Biochemist: A tryptophan sits among hydrophobic loop residues and charged helical ones at this site on YajD, a putative HNH nuclease from Bacillales.

The target is: MLLKICRCGKTVPMEQGMCEACTLIAEERRKQRHRDYKAKRTDTDNQKFYNSKPWRVTRARVKDRDNGLCQLCWSENKVKPMNTVHHIIPLEENNRLALVRSNLISLCEKCHQKVHKLYDVRTEKFNIQKKLRSLIG

The starting 92-residue minibinder is: DDLDEEIDKILDELIEEAVSDNDAEDEKAAREVKSVAKVMLREALEEIEEEVDDDEERKERLKQLAKNAKRHIKRLMKLLRERMRRQREESQ

Predicted structure:
């Protein structure tokens, strides 16, 4: 039986190439590189979308529908200018809703940040998405 | 700062056209509408400054902006009056 030395110093059969521990480490590194690549590509695709003319037209229509106001603040009897148009179902979850106005709502920066934090917990995400949909009408 | 003062003057004129004079709640609503409209006008003026080099096109865009701003101010005042009316009725 021919043997070789793994990169970590253990001896292994020649046909195996690496010990079990080093194989697991290599697989984890390969998976991490794949995740990093997908994340970078997704960011670039998002930048292209938000710079697109169809998005700019849709954003303007949603802003006009919402009277230029943050709709969460408006529901709380506060008058606050909007800062961004938020996707209730995120672009990454369903890009077929990217330009659907019933999936879009105007928010100020503070409310937008608060909503994003709520999206980190499944039950809070469901509740805030339901509330946001109800504000569109 | 000088731009802010000109925006305030323009907004005061537009809001005065939209406001009934005898209601203190109209004055509160007008201040809230002015704050929102100021942000919207500043953003629109900055876009015109960046995108338009021709003096005649700029003048036309400014005329359209003023018309659009007046329409938005009237709409916002109507919304605030309706909300205050509903709140008044709910507290009775």
């Amino acid at each position: 039986m021919l043997l070789k030395i793994c990169r970590c110093g253990k001896t292994v059969p020649m046909e195996q190439g690496m010990c079990e521990a080093c194989t697991l480490i290599a697989e984890e590194r390969r998976k991490q590189r794949h995740r990093d690549y997908k994340a970078k590509r997704t960011d670039t695709d998002n930048q292209k979308f938000y710079n697109s003319k169809p998005w700019r037209v849709t954003r303007a229509r949603v802003k006009d529908r919402d009277n230029g106001l943050c709709q969460l603040c408006w529901s709380e009897n506060k008058v606050k200018p909007m800062n961004t148009v938020h996707h209730i179902i995120p672009l990454e979850e369903n890009n077929r809703l990217a330009l659907v106005r019933s999936n879009l709502i105007s928010l100020c920066e503070k409310c937008h940040q608060k909503v994003h934090k709520l999206y980190d917990v499944r039950t809070e995400k469901f509740n805030i998405q339901k509330k946001l949909r109800s504000l569109i009408g | 700062d000088d731009l802010d003062e000109e925006i305030d003057k323009i907004l005061d004129e537009l809001i005065e056209e939209a406001v009934s004079d005898n209601d203190a709640e109209d004055e509160k609503a007008a201040r809230e509408v002015k704050s929102v409209a100021k942000v919207m006008l500043r953003e629109a003026l900055e876009e015109i400054e960046e995108e338009v080099d021709d003096d005649e096109e700029r003048k036309e865009r400014l005329k359209q902006l003023a018309k659009n701003a007046k329409r938005h101010i009237k709409r916002l005042m109507k919304l605030l009056r309706e909300r205050m009316r509903r709140q008044r009725e709910e507290s009775q």

Structural biologist: All structures here are modeled, and all effects on binding are estimates untested by experiment. Each mutant is compared with the parent, the best design so far.

Biochemist: Binder E43 forms a salt bridge with target K63, and binder L79 rests against target N67 and W74. Will the target be bound less tightly after E43Y and L79K?

Structural biologist: Yes, far less tightly, by prediction. No reliable pose emerges. Losing the bridge or putting charge against tryptophan could be responsible.

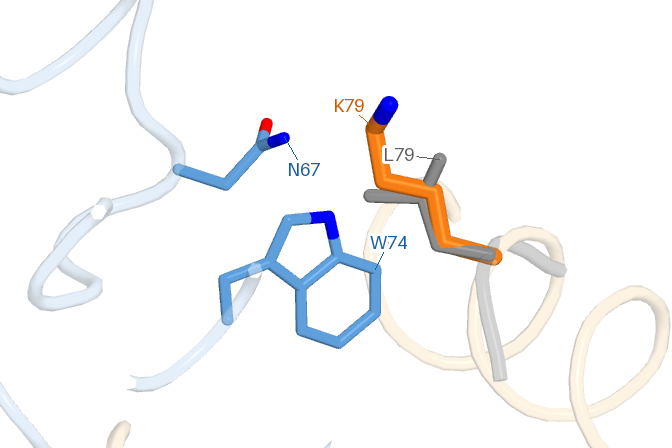
L79K is shown beside target N67 and W74, with the old side chain gray, the new orange and target residues blue. These views use one predicted model apiece and draw its polar contacts as dashes; the text follows the consensus of the predictions, so the two can differ.

Biochemist: Binder M40 has no steady contact, while Q87 hydrogen-bonds to target N77. How do M40W and Q87L look?

Structural biologist: Promising: predicted binding improves, and this becomes the parent. W40 grazes target K63, and L87 brushes target N77. Such light contacts hardly explain the gain.

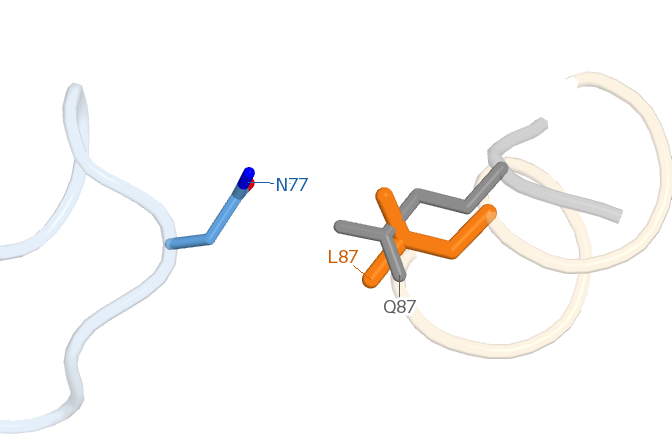
Q87L is shown with target N77.

Biochemist: Binder E43 now bridges target R59 and K63, while R75 pairs with target D64 and hydrogen-bonds to target N67. Are E43D and R75T likely to make the binder stickier?

Structural biologist: No, it is predicted to be less sticky. D43 reaches only target K63, and T75 just grazes target N67. Both side chains seem too short to maintain the network.

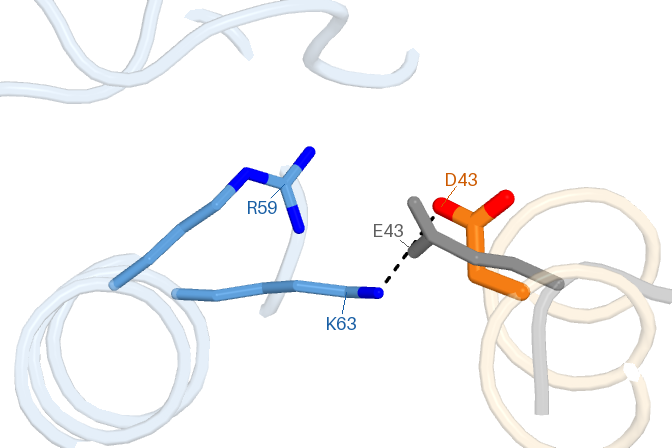
E43D is shown with target R59 and K63.

Biochemist: E43K changes that bridging glutamate, and L79H the leucine against target N67 and W74. Is this mutant better, worse or the same?

Structural biologist: Far worse in the model, with no trustworthy pose. Target R59 and K63 probably repel lysine, though histidine may also hurt.

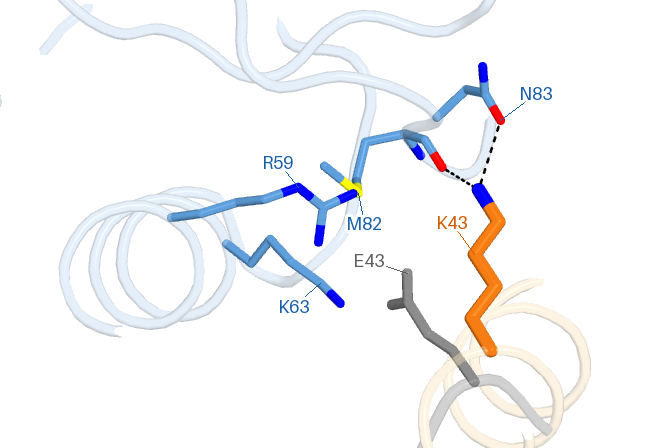
E43K appears near target R59 and K63.

Biochemist: Binder H72 leans on target N67, while M84 has no steady contact. Would skipping H72Y with M84H mean missing a better binder?

Structural biologist: Yes, it is predicted to bind better and becomes the parent. Y72 keeps the packing and adds a hydrogen bond to the target N67 backbone, while H84 finds no steady partner. Binder L76 stops packing against target L69, and binder R83 against target N77. The new bond plausibly helps, but neither mutation is isolated.

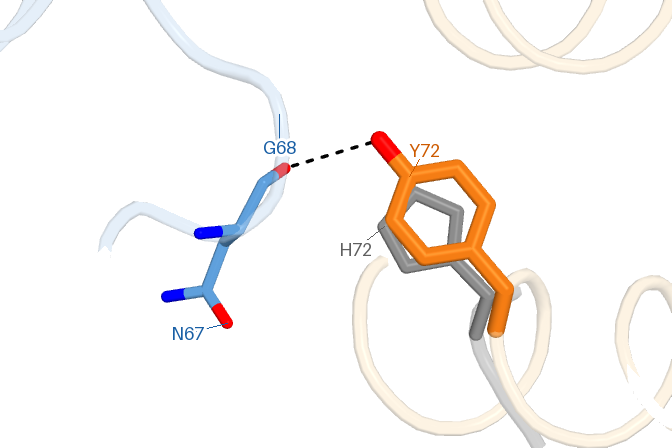
H72Y appears with target N67 and G68.

Biochemist: Binder E32 lies against target V79, and Y72 bonds to target N67. Could E32R and Y72Q give a tighter hold?

Structural biologist: No, a much looser hold is expected. R32 has no steady contact and Q72 only skims target K63. Binder R71 gains a bridge to target D64, and binder L76 regains target L69, apparently too little compensation.

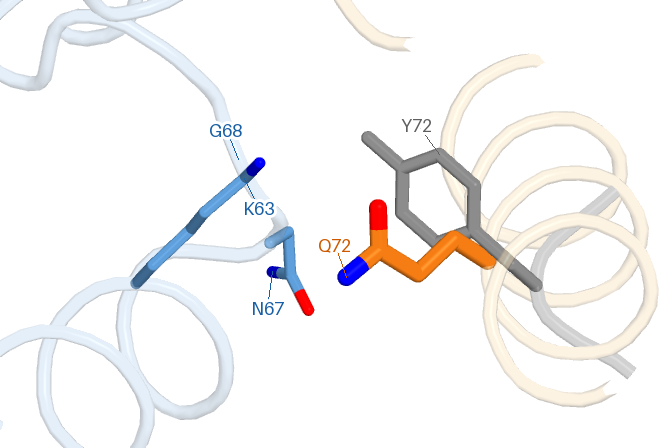
Y72Q appears with target K63, N67 and G68.

Biochemist: Binder V36 contacts target L69 and P81, and binder V39 shares that proline. Will the target be bound less tightly after V36T and V39T?

Structural biologist: Yes, much less tightly in the prediction. Both threonines keep those contacts, though binder R83 loses its hydrogen bonds. Threonine is shaped like valine, so I suspect the cost is placing hydroxyls against a nonpolar patch.

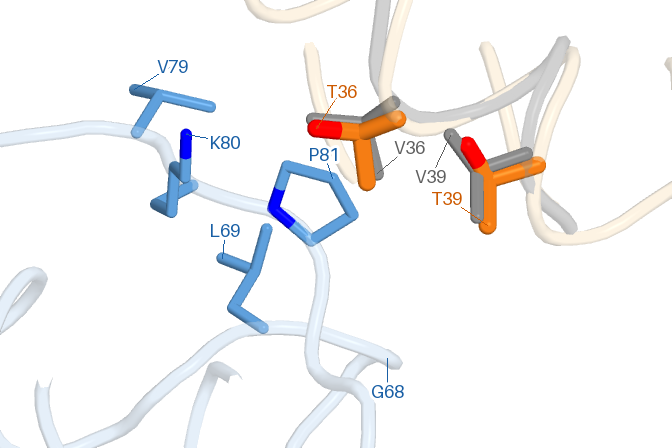
V36T and V39T are drawn with target L69, V79 and P81.

Biochemist: How do E32W and Y72W look, replacing the residues against target V79 and N67?

Structural biologist: Poor; modeled binding deteriorates sharply, leaving no dependable pose. Two bulky indoles may not fit, and the tyrosine hydroxyl is gone.

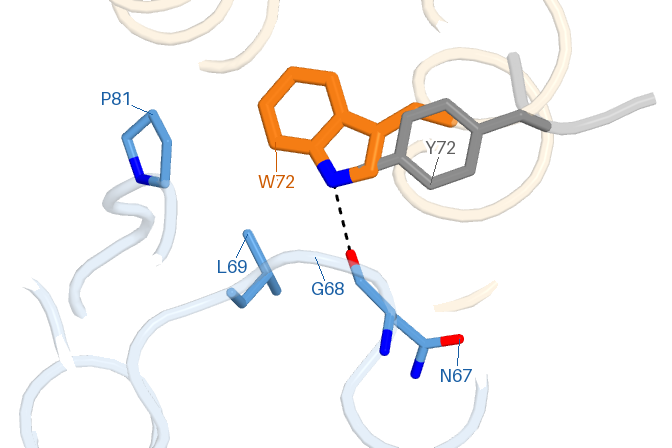
Y72W is drawn with target N67, G68, L69 and P81.

Biochemist: Binder N22, in a loop, has no steady contact. R83 lies against target W74 and hydrogen-bonds to its backbone and to target N77. Are N22D and R83L likely to make the binder stickier?

Structural biologist: No, predicted binding is about unchanged, so the parent stays. D22 remains unengaged, L83 packs against target W74 and N77, and binder L79 loses the tryptophan. Nonpolar packing may substitute for arginine's bonds.

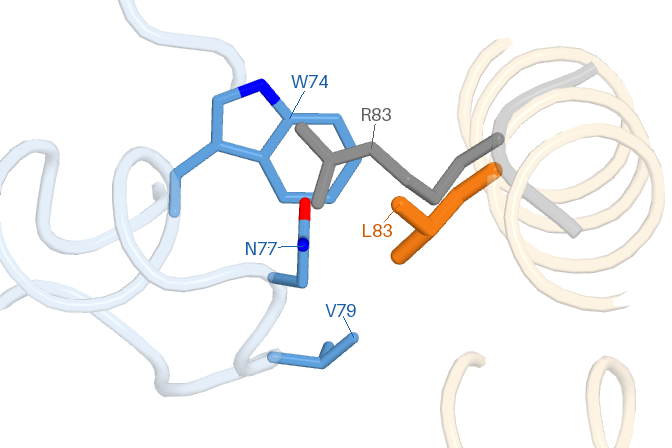
R83L is drawn with target W74, N77 and V79.

Biochemist: Binder E32 touches target V79, while V33 has no steady partner. Is E32Q with V33A better, worse or the same?

Structural biologist: About the same by prediction, and neither is carried forward. Q32 still touches target V79, and A33 stays unengaged. That contact seems not to need a negative charge.

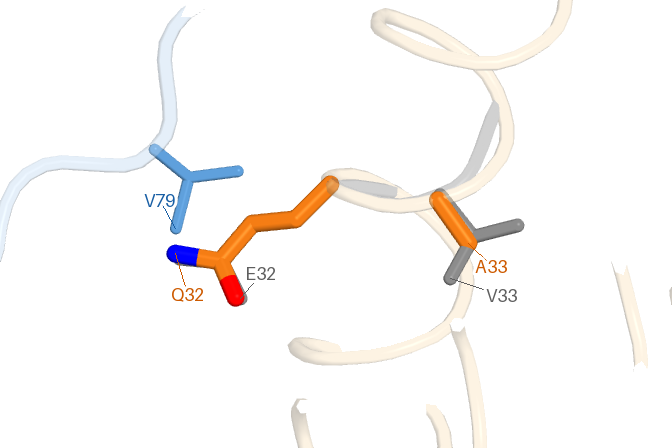
E32Q and V33A are shown with target V79.

Biochemist: Binder V36 meets target L69 and P81, and E43 bridges target R59 and K63. Would skipping V36E with E43R mean missing a better binder?

Structural biologist: No, computed binding declines steeply, with no convincing pose. Both look mismatched: a carboxylate on a nonpolar patch, and arginine facing positive charges.

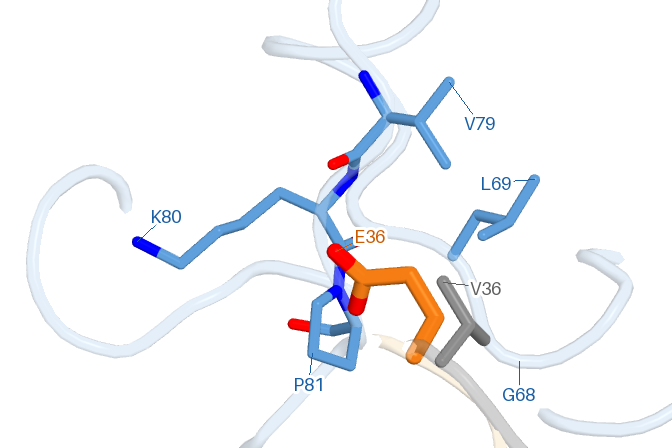
V36E, laid onto the parent's pose, is shown near target L69, V79 and P81.

Biochemist: Binder V39 rests on target P81, and Y72 bonds to target N67. Could V39F and Y72S tighten the hold?

Structural biologist: No, the modeled hold is looser. F39 keeps the proline, but S72 has no steady contact and binder E43 loses target R59. Serine is probably too small to replace tyrosine.

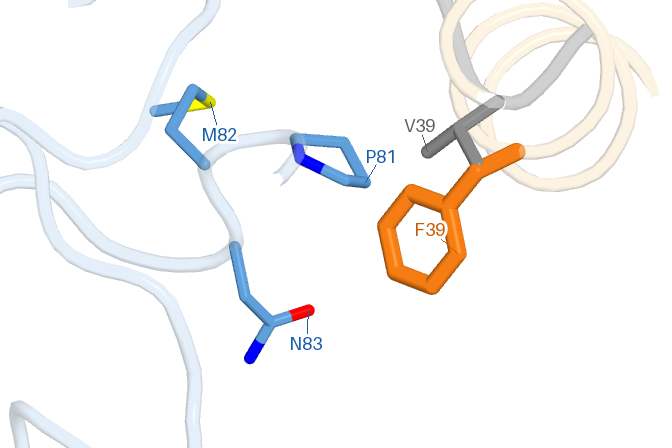
V39F appears with target P81, M82 and N83.

Biochemist: Will the target be bound less tightly after V39E and R83I, replacing the valine on target P81 and the arginine on target W74 and N77?

Structural biologist: Yes, far less tightly, the model suggests, and the pose is uncertain. Since leucine is tolerated at binder position 83, I suspect the charge beside proline, though isoleucine's branching could matter.

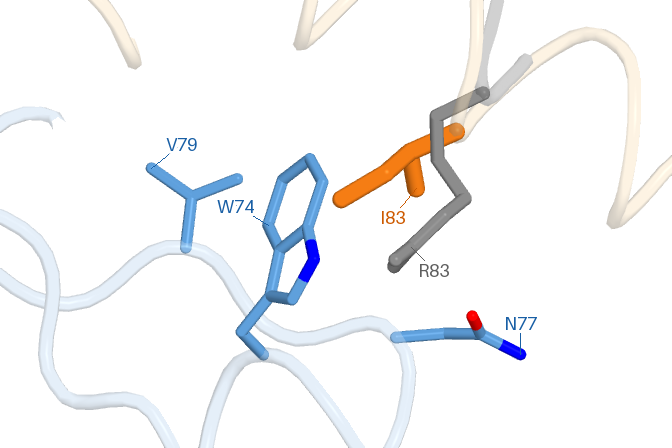
R83I appears with target W74, N77 and V79.

Biochemist: How do V36M and E43Y look, replacing the valine on target L69 and P81 and the doubly bridging glutamate?

Structural biologist: Poor; predicted binding deteriorates greatly, without a credible pose. Tyrosine cannot form those bridges, and methionine may crowd the patch.

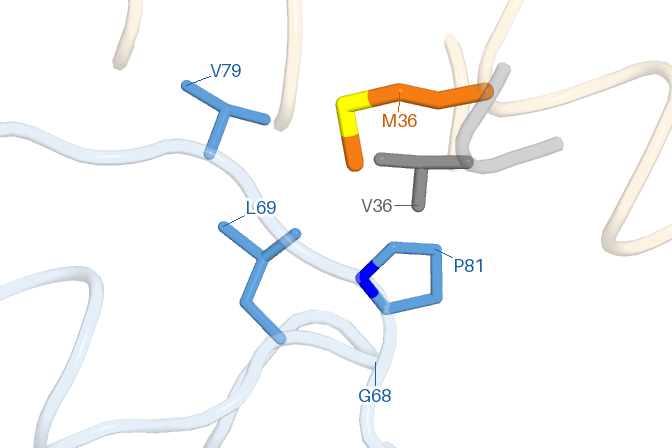
V36M appears with target L69, V79 and P81.

Biochemist: Binder E32 contacts target V79, and L76 grazes target N67. Are E32D and L76I likely to make the binder stickier?

Structural biologist: No, less sticky by prediction. D32 keeps its partner and I76 settles against target N67, but binder V36, W40 and L80 lose target P81, K63 and V79, respectively. The helices may sit differently.

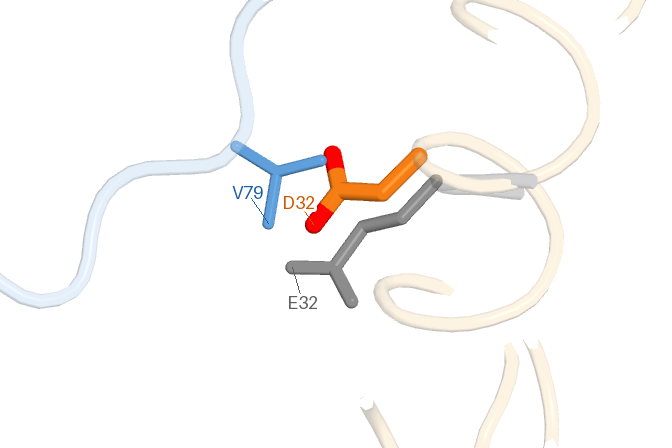
E32D is drawn with target V79.

Biochemist: Binder E43 pairs with target R59 and K63, and binder R83 with target W74 and N77. Is E43Y with R83Y better, worse or the same?

Structural biologist: Far worse, as computed. Y43 hydrogen-bonds to target N83, while binder Y83 contacts target W74, N77 and V79. Binder E47 picks up target R59, but these contacts apparently cannot replace the original bridges.

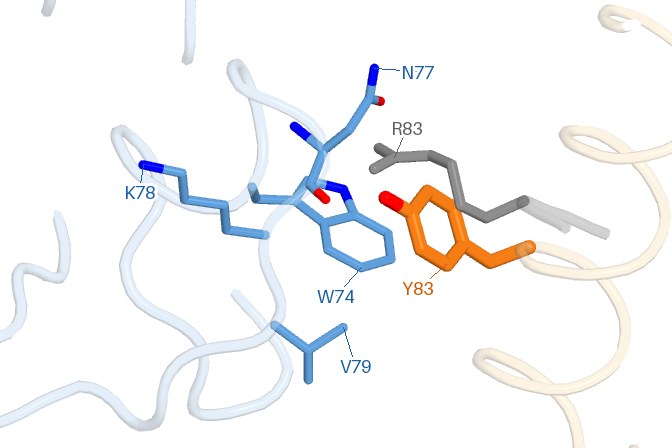
R83Y is drawn with target W74, N77, K78 and V79.

Biochemist: Binder L76 brushes target N67, and L80 nestles against target W74 and V79. Would skipping L76M with L80K mean missing a better binder?

Structural biologist: No, expected binding falls sharply, and no reliable pose remains. Burying lysine's charge is the likelier cause, though methionine may contribute.

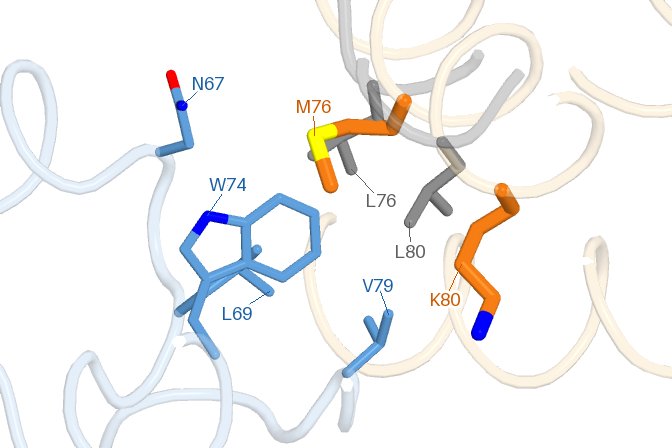
L80K and L76M are shown with target N67, L69, W74 and V79.

Biochemist: Which design is best overall?

Structural biologist: The one carrying M40W, H72Y, M84H and Q87L, predicted to bind far better than the start, with a confidently modeled interface.

Its sequence is: DDLDEEIDKILDELIEEAVSDNDAEDEKAAREVKSVAKVWLREALEEIEEEVDDDEERKERLKQLAKNAKRYIKRLMKLLRERHRRLREESQ

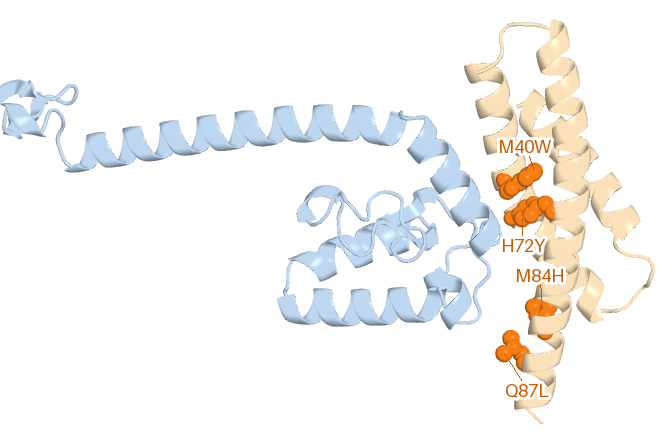
The final complex shows the target pale blue, the binder pale orange and the mutated side chains as orange spheres.

Biochemist: What does this target want from a binder?

Structural biologist: The predictions favor a nonpolar core across the binder's second and third helices: compact V36 and V39 against the target's L69 and P81 patch, and leucines at binder 79 and 80 around target W74. Beside it, they favor long, complementary charges, with E43 facing target R59 and K63 and binder R75 facing target D64, plus a tyrosine at binder 72 reaching the target N67 backbone.

Binder W40 and L87 add light packing, position 32 seems to accept glutamine, and 83 leucine. Because the mutations come in pairs, individual preferences are inferences. Still, the predictions argue against charges or hydroxyls in the core, shortened salt-bridge partners, and neutralizing or reversing the charge at binder 43.